# Fitting a helical minibinder to a Tegunavirus glutaredoxin domain

One arginine stands apart at this site: it sits on a helix, while the rest of the site lies on strands and loops. It belongs to our target, a glutaredoxin domain-containing protein from Tegunavirus, which we pair with an 82-residue minibinder.

Here is the target: MIKVYGIPEEIHRCHACRTVKKLLDDVGASYEFIPVINKHGNDIIFDRELIKKLASLIGSKTLALSYPIVTFKNSPLNDLAALRSLLISLGHDSDLIEE

And the starting binder: GYRRLQREQEDLIEAVYRAALGLDDSPEARALRREVARHRRENLELVARNARRWGRDPAALEEFDRIHEQAMALRFRIELLR

Backbone model:
Amino acid sequence: MIKVYGIPEEIHRCHACRTVKKLLDDVGASYEFIPVINKHGNDIIFDRELIKKLASLIGSKTLALSYPIVTFKNSPLNDLAALRSLLISLGHDSDLIEE
Amino acid sequence: GYRRLQREQEDLIEAVYRAALGLDDSPEARALRREVARHRRENLELVARNARRWGRDPAALEEFDRIHEQAMALRFRIELLR
């Protein structure tokens, strides 16, 4: 139900992506990580159709998006605080979320 | 606005160029530096032209997205080669 769209760590060390994954892992929340880019040999391939859908979803006029993009039931969460609030509302341990 | 997007894209192109200069002299690094130099040479002036067309011509947004995507791909390739 929670989806994290981002850059795979083997391609780029995205600190924001790591922060979101760590929070979700720490509380034991279920999520799907969906890469927006992939490595094929030495080539970097962008999933342009996915990125276009994400741009539309968050109201961006360009495809120069800031990752990660986190959704719940296909609705974007604007920031980490929104994700924390969602996790509390889903019944996860608030002590783990607020650390 | 359009001038901020222009500056951001110009800054990205230049940052990728500078990052490529830091690579070693391996055959892969030399080839990548050439690709980065070609990308910069071909696209840096286009950025300013796209900014002037912004909002009136959808092709300007498509070129912005193409240039951005290419620059980011080059940047990731530099990081992987490092």

Every structure here is predicted, and every outcome is computed from the modelled interface rather than measured. Each candidate is made from, and compared with, the baseline, meaning the best design so far.

At the start, the binder's third helix makes most of the contacts. Its F64, D65 and H68 lie along the target loop from T62 to A64, with W54, from a binder loop, alongside. Binder E69 and M72 meet target F46, while F76, E79 and L80 reach a patch formed by target I11, H12, I37, K39 and I44.

## Along the target's T62 to A64 loop

We begin with E8->R in the binder's first helix, where the glutamate has no lasting contact with the target. Predicted affinity is much higher, and this becomes the baseline. The arginine only grazes target A64, so contacts hardly explain the gain; removing a negative charge may matter.

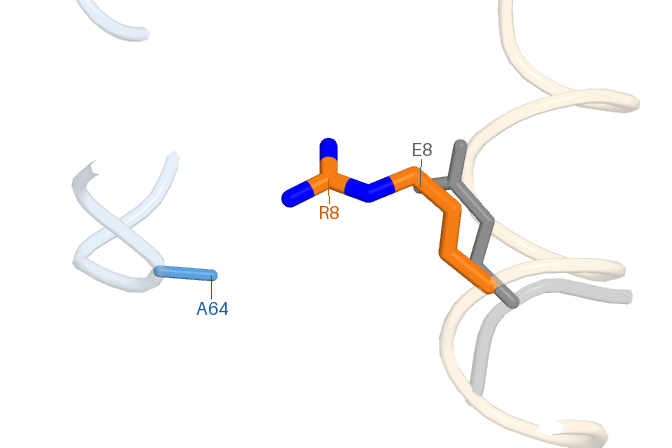
E8->R beside target A64, with the old side chain gray, the new one orange and the target residue blue. Dashes in these pictures mark polar contacts in a single prediction; the description keeps to bonds found in a majority of the models.

Next comes D65->S, at a third-helix aspartate that rests against target L63 and hydrogen-bonds to its backbone. The modelled interaction gets weaker. Serine still touches L63 but loses the bond, probably because it is too short, and new contacts elsewhere do not compensate.

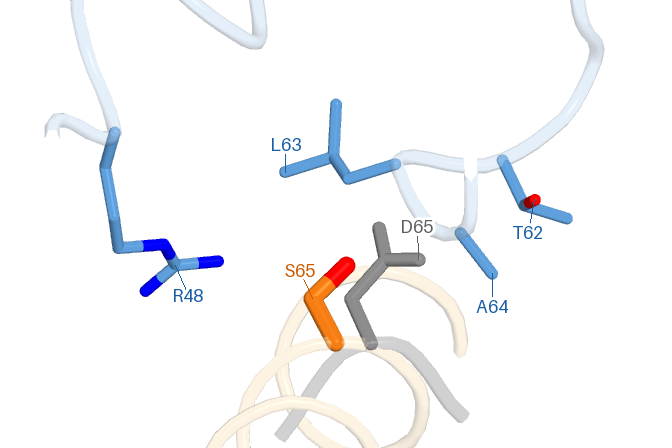
D65->S with target R48, T62, L63 and A64.

A turn further along, H68->E replaces a histidine lying against target A64. The modelled interface deteriorates sharply, and the binder can no longer be placed reliably. A flat, largely neutral ring plausibly suits this small nonpolar surface better than a carboxylate, which is costly to take out of water.

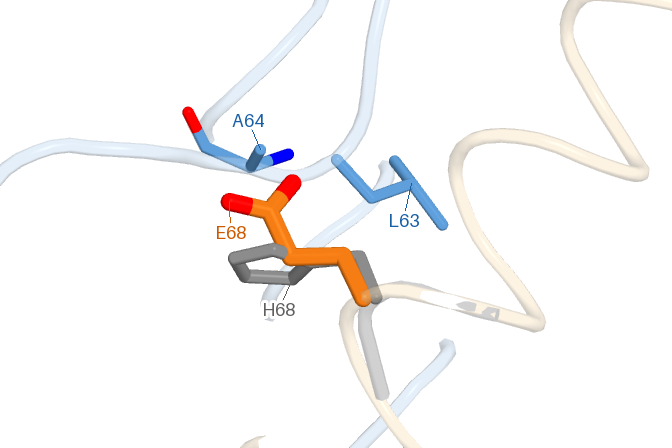
H68->E overlaid on the earlier pose, with target L63 and A64.

Back in the first helix, R8->Y changes the arginine that grazes target A64. This candidate scores level with the baseline, so arginine stays. Tyrosine also just brushes A64, while binder W54 and L61 pick up target T62. Apparently position 8 does not require a positive charge.

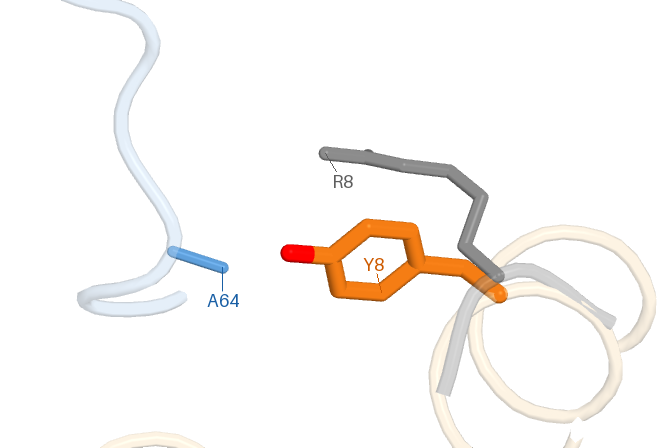
R8->Y next to target A64.

## The third helix and target F46

A73->E puts an acid where the binder's alanine lightly touches target I44 and F46. Predicted affinity is lower. The glutamate does settle against F46, but that brings a charge close to hydrophobic side chains, which may cost more than the extra contact returns.

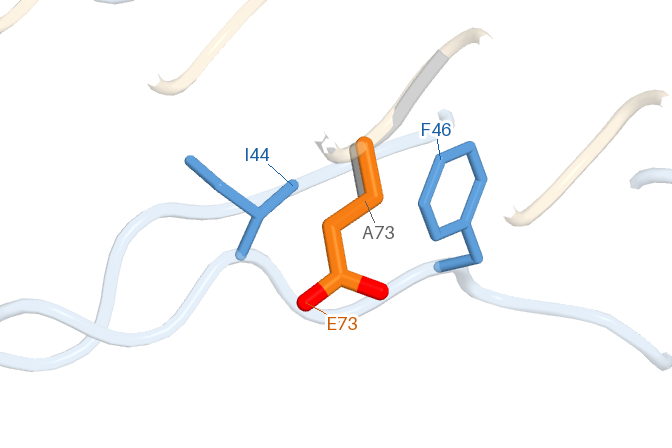
A73->E with target I44 and F46.

Now take E69->Y. This binder glutamate leans on target F46 and forms a salt bridge with R48, our helical arginine. The candidate scores far below the baseline. Yet tyrosine contacts target F46, I51 and L63, and hydrogen-bonds to target Y67 and the L63 backbone. The salt bridge is gone, and that loss seems to outweigh all the new contacts.

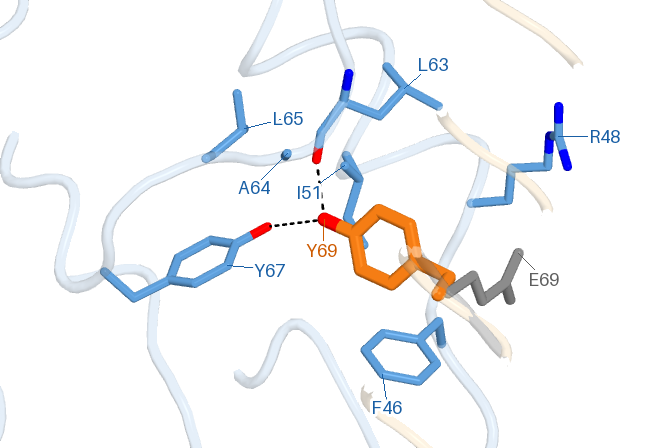
E69->Y among target F46, R48, I51, L63, A64, L65 and Y67.

With R75->P, we change a third-helix arginine that only skims target H12. The modelled interaction gets much weaker, and no dependable arrangement of the complex emerges. The likely cause is the backbone: proline lacks the amide hydrogen a helix needs, and may kink the main binding helix.

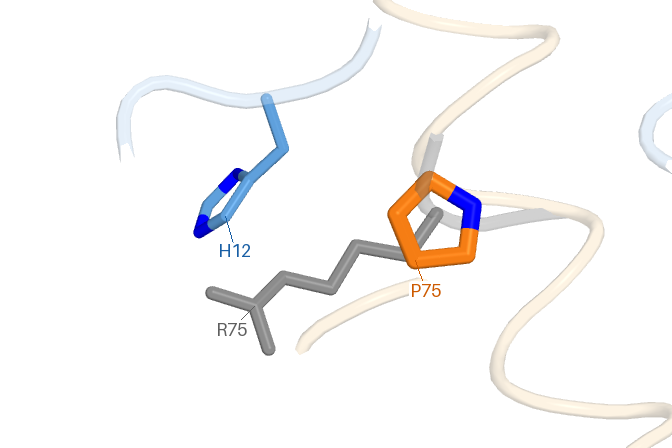
R75->P superimposed on the earlier pose, near target H12.

D65->Q revisits the binder aspartate bonded to the backbone of target L63. Here predicted affinity is far lower. Glutamine, like serine, keeps touching L63 without forming the bond. With both a shorter and a longer polar side chain missing it, reach looks important.

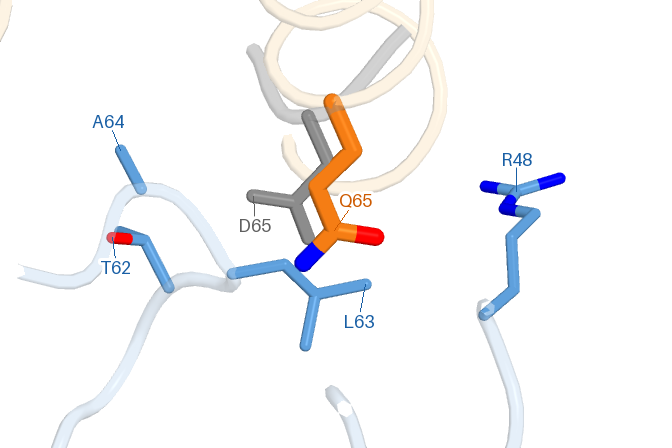
D65->Q with target R48, T62, L63 and A64.

Three mutations arrive together in D65->N/F76->I/R82->Q. Binder D65 holds that backbone bond, F76 covers target I11, H12, I37 and I44, and the terminal R82 has no regular partner. The modelled interface improves, and all three are carried forward. Asparagine, about as long as aspartate, keeps the bond; isoleucine touches target I11 and I44; glutamine stays free. Elsewhere, binder R8 bonds to target S66, binder L61 meets target T62, and binder E62 pairs with target R48. The helix may seat better, but we cannot credit any single mutation.

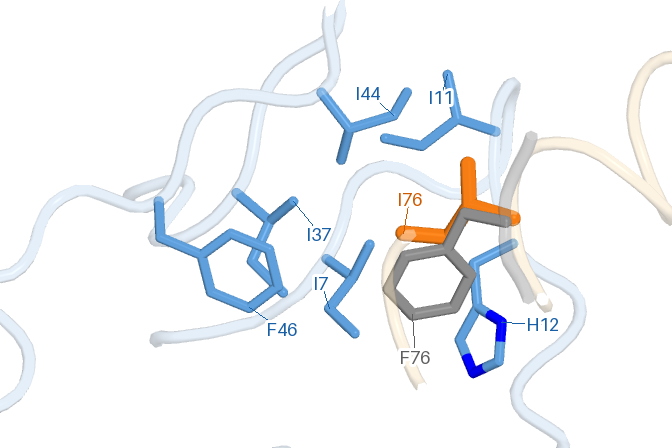
F76->I with target I7, I11, H12, I37, I44 and F46.

E69->G removes the binder side chain that touches target F46 and bridges to R48. Against the new baseline, the modelled interface deteriorates badly, leaving the binder's position uncertain. Glycine offers neither charge nor packing surface, and it may also loosen the helix.

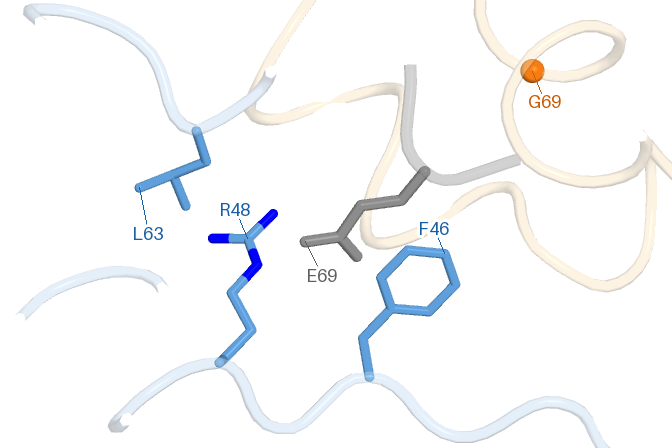
E69->G laid over the earlier pose, with target F46, R48 and L63.

## The binder's other helices and the side facing target T62

In the second helix, A37->E alters an alanine with no settled target contact. Predicted affinity is essentially unchanged, and we keep the baseline. Glutamate finds no partner either, presumably because this position lies away from the target.

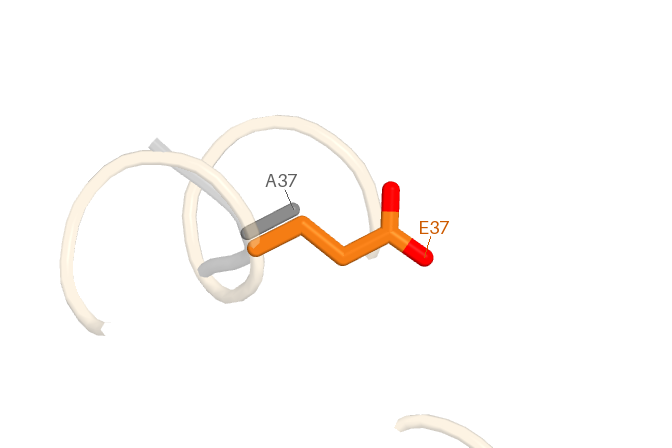
A37->E, with no target residue close enough to draw.

Near the binder's amino terminus, Y2->D replaces a tyrosine that brushes target K61. The modelled interaction holds about steady, and the baseline stands. Aspartate makes no lasting contact, so an acid near a lysine does not guarantee a salt bridge. The bond from binder R8 to target S66 also disappears, at little apparent cost.

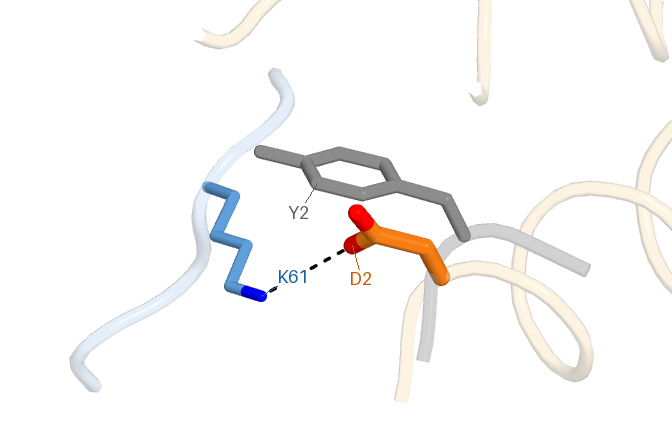
Y2->D near target K61.

W54->L changes the binder's loop tryptophan, which in the current baseline has no stable hold on the target. This candidate scores above the baseline and replaces it. Leucine rests against target T62, and binder I76 gains contact with target I37. A smaller aliphatic side chain may fit beside the threonine more readily than a broad, rigid ring.

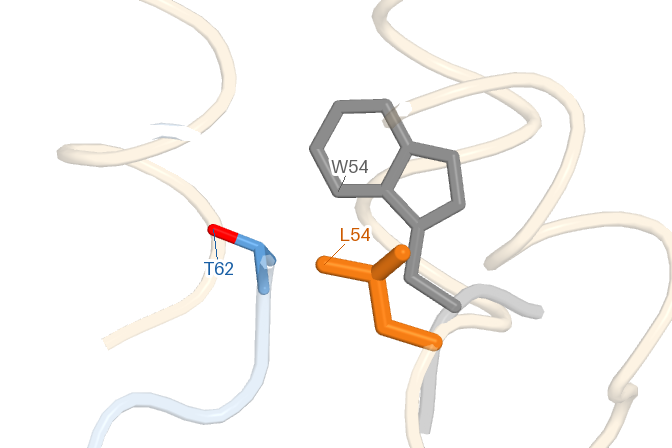
W54->L beside target T62.

## Opposite target R48 and K39

E69->R reverses the charge of the binder glutamate that lies on target F46 and pairs with R48. Predicted affinity is much lower, with no trustworthy placement of the binder. An attraction to R48 has probably become a repulsion.

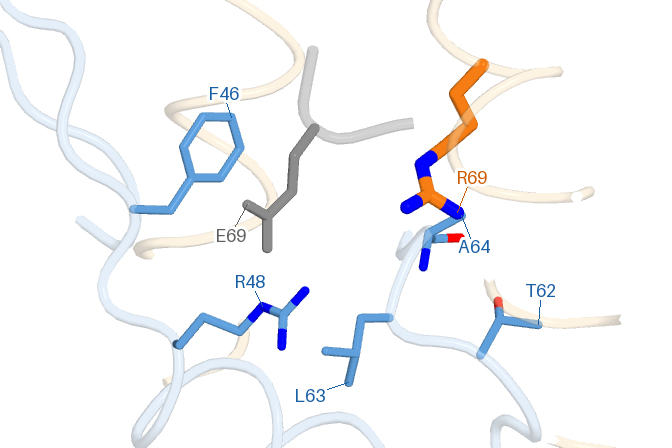
E69->R overlaid on the earlier pose, with target F46, R48, T62, L63 and A64.

At the end of the third helix, L80->E replaces a leucine nestled against target I11 and K39. The modelled interaction gets weaker. Glutamate forms a salt bridge with K39 but gives up the leucine's packing. An ion pair at the edge of a site competes with water, and here it seems worth less than the nonpolar contact.

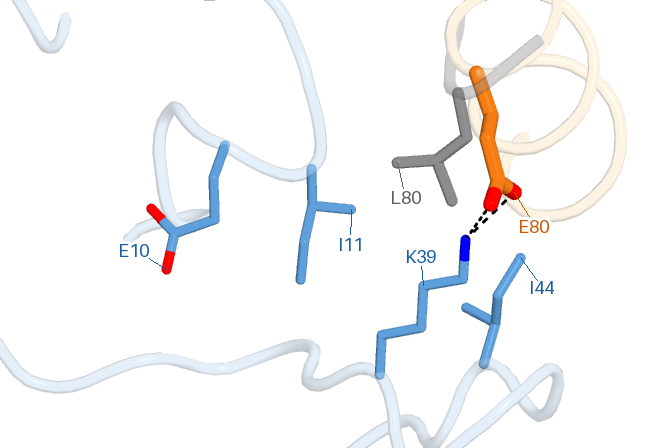
L80->E with target E10, I11, K39 and I44.

Consider Y2->V/E69->K/L80->M. Binder Y2 now has no steady partner, E69 engages target F46 and R48, and L80 sits against target I11 and K39. The combination scores far below the baseline and yields no reliable complex. Lysine facing R48 is the natural suspect, given the other changes at position 69, although this candidate does not isolate it.

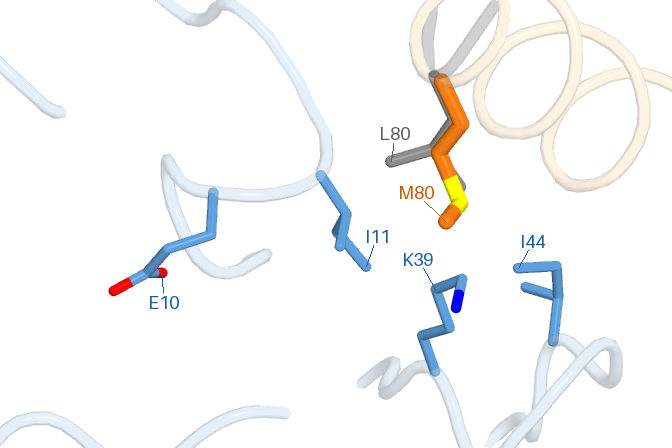
L80->M superimposed on the earlier pose, with target E10, I11, K39 and I44.

## From target T62 across to the isoleucine patch

L54->I swaps the binder leucine on target T62 for its isomer. The modelled interface is about as good as before, so leucine remains. Isoleucine keeps the T62 contact while other contacts come and go, which suggests that the exact branching matters little here.

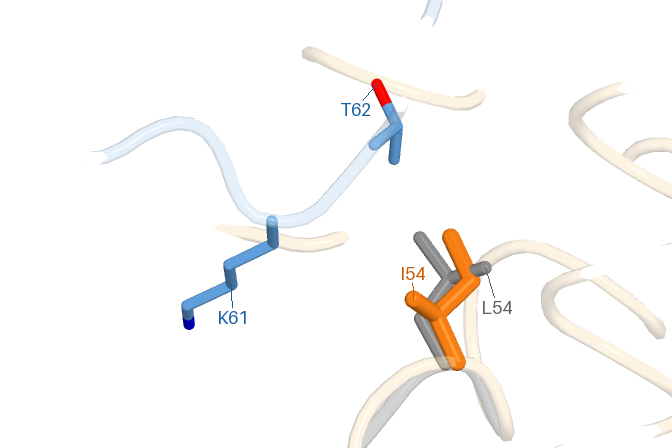
L54->I with target K61 and T62.

In L5->P/R8->W/I76->F, the binder's original L5 skims target T62, R8 bonds to target S66, and I76 lies against target I11, I37 and I44. The modelled interaction gets far weaker. Proline has no stable contact, tryptophan moves onto target A64, and phenylalanine adds target H12, while binder E79 loses its packing on H12 and its bond to the target R13 backbone. Proline may disturb the first helix, or the phenyl ring may crowd E79; we cannot separate the effects.

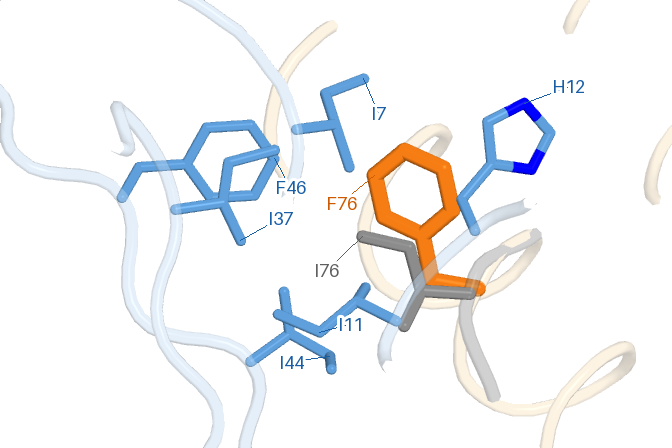
I76->F with target I7, I11, H12, I37, I44 and F46.

H68->I/I76->L/L80->M changes the binder histidine on target A64, the isoleucine on target I11, I37 and I44, and the leucine on target I11 and K39. Predicted affinity is far lower, and the binder's placement is too uncertain to read contacts. Losing H68 was costly before and may be again, but the other two mutations could contribute.

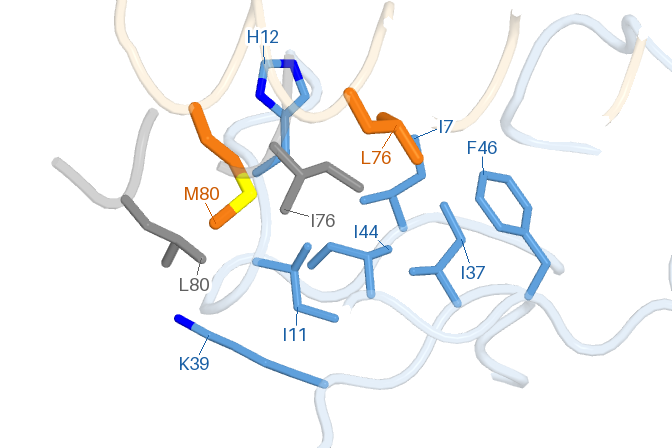
I76->L/L80->M with target I7, I11, H12, I37, K39, I44 and F46.

## The whole interface

The best design overall is the baseline carrying E8->R/W54->L/D65->N/F76->I/R82->Q. It scores far above the start, and its interface is predicted with confidence.

Its sequence is: GYRRLQRRQEDLIEAVYRAALGLDDSPEARALRREVARHRRENLELVARNARRLGRDPAALEEFNRIHEQAMALRIRIELLQ

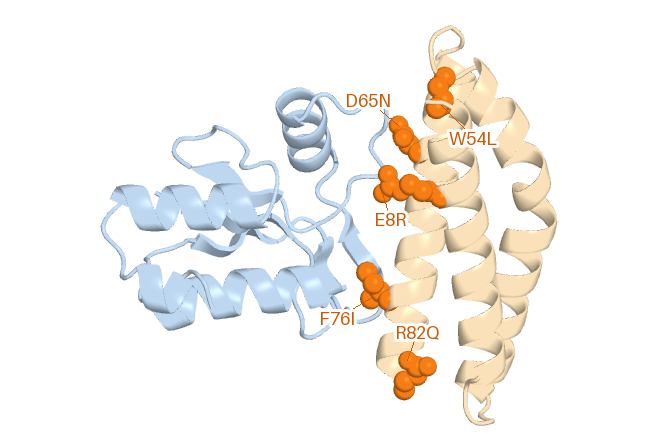
The final complex, with the target pale blue, the binder pale orange and side chains that differ from the start as orange spheres.

So what does this target want from a binder? The predictions favor an unbroken helix with glutamate at position 69, lying on target F46 and pairing with R48, supported by binder E62 and M72. Along the target loop, they favor histidine at binder position 68 against A64, and asparagine or aspartate at 65, sized to bond with the target L63 backbone.

Toward the helix's end, they favor hydrophobic side chains at 76 and 80, isoleucine and leucine in the best design, covering the target's isoleucine patch while binder E79 bonds to target H12 and the R13 backbone. On the flank, they prefer leucine or isoleucine at binder position 54 against target T62, and arginine or tyrosine over glutamate at 8.

They argue against proline in the binding helix, acids at binder positions 68, 73 and 80, and giving up the salt bridge from position 69, even for a side chain that touches more of the target.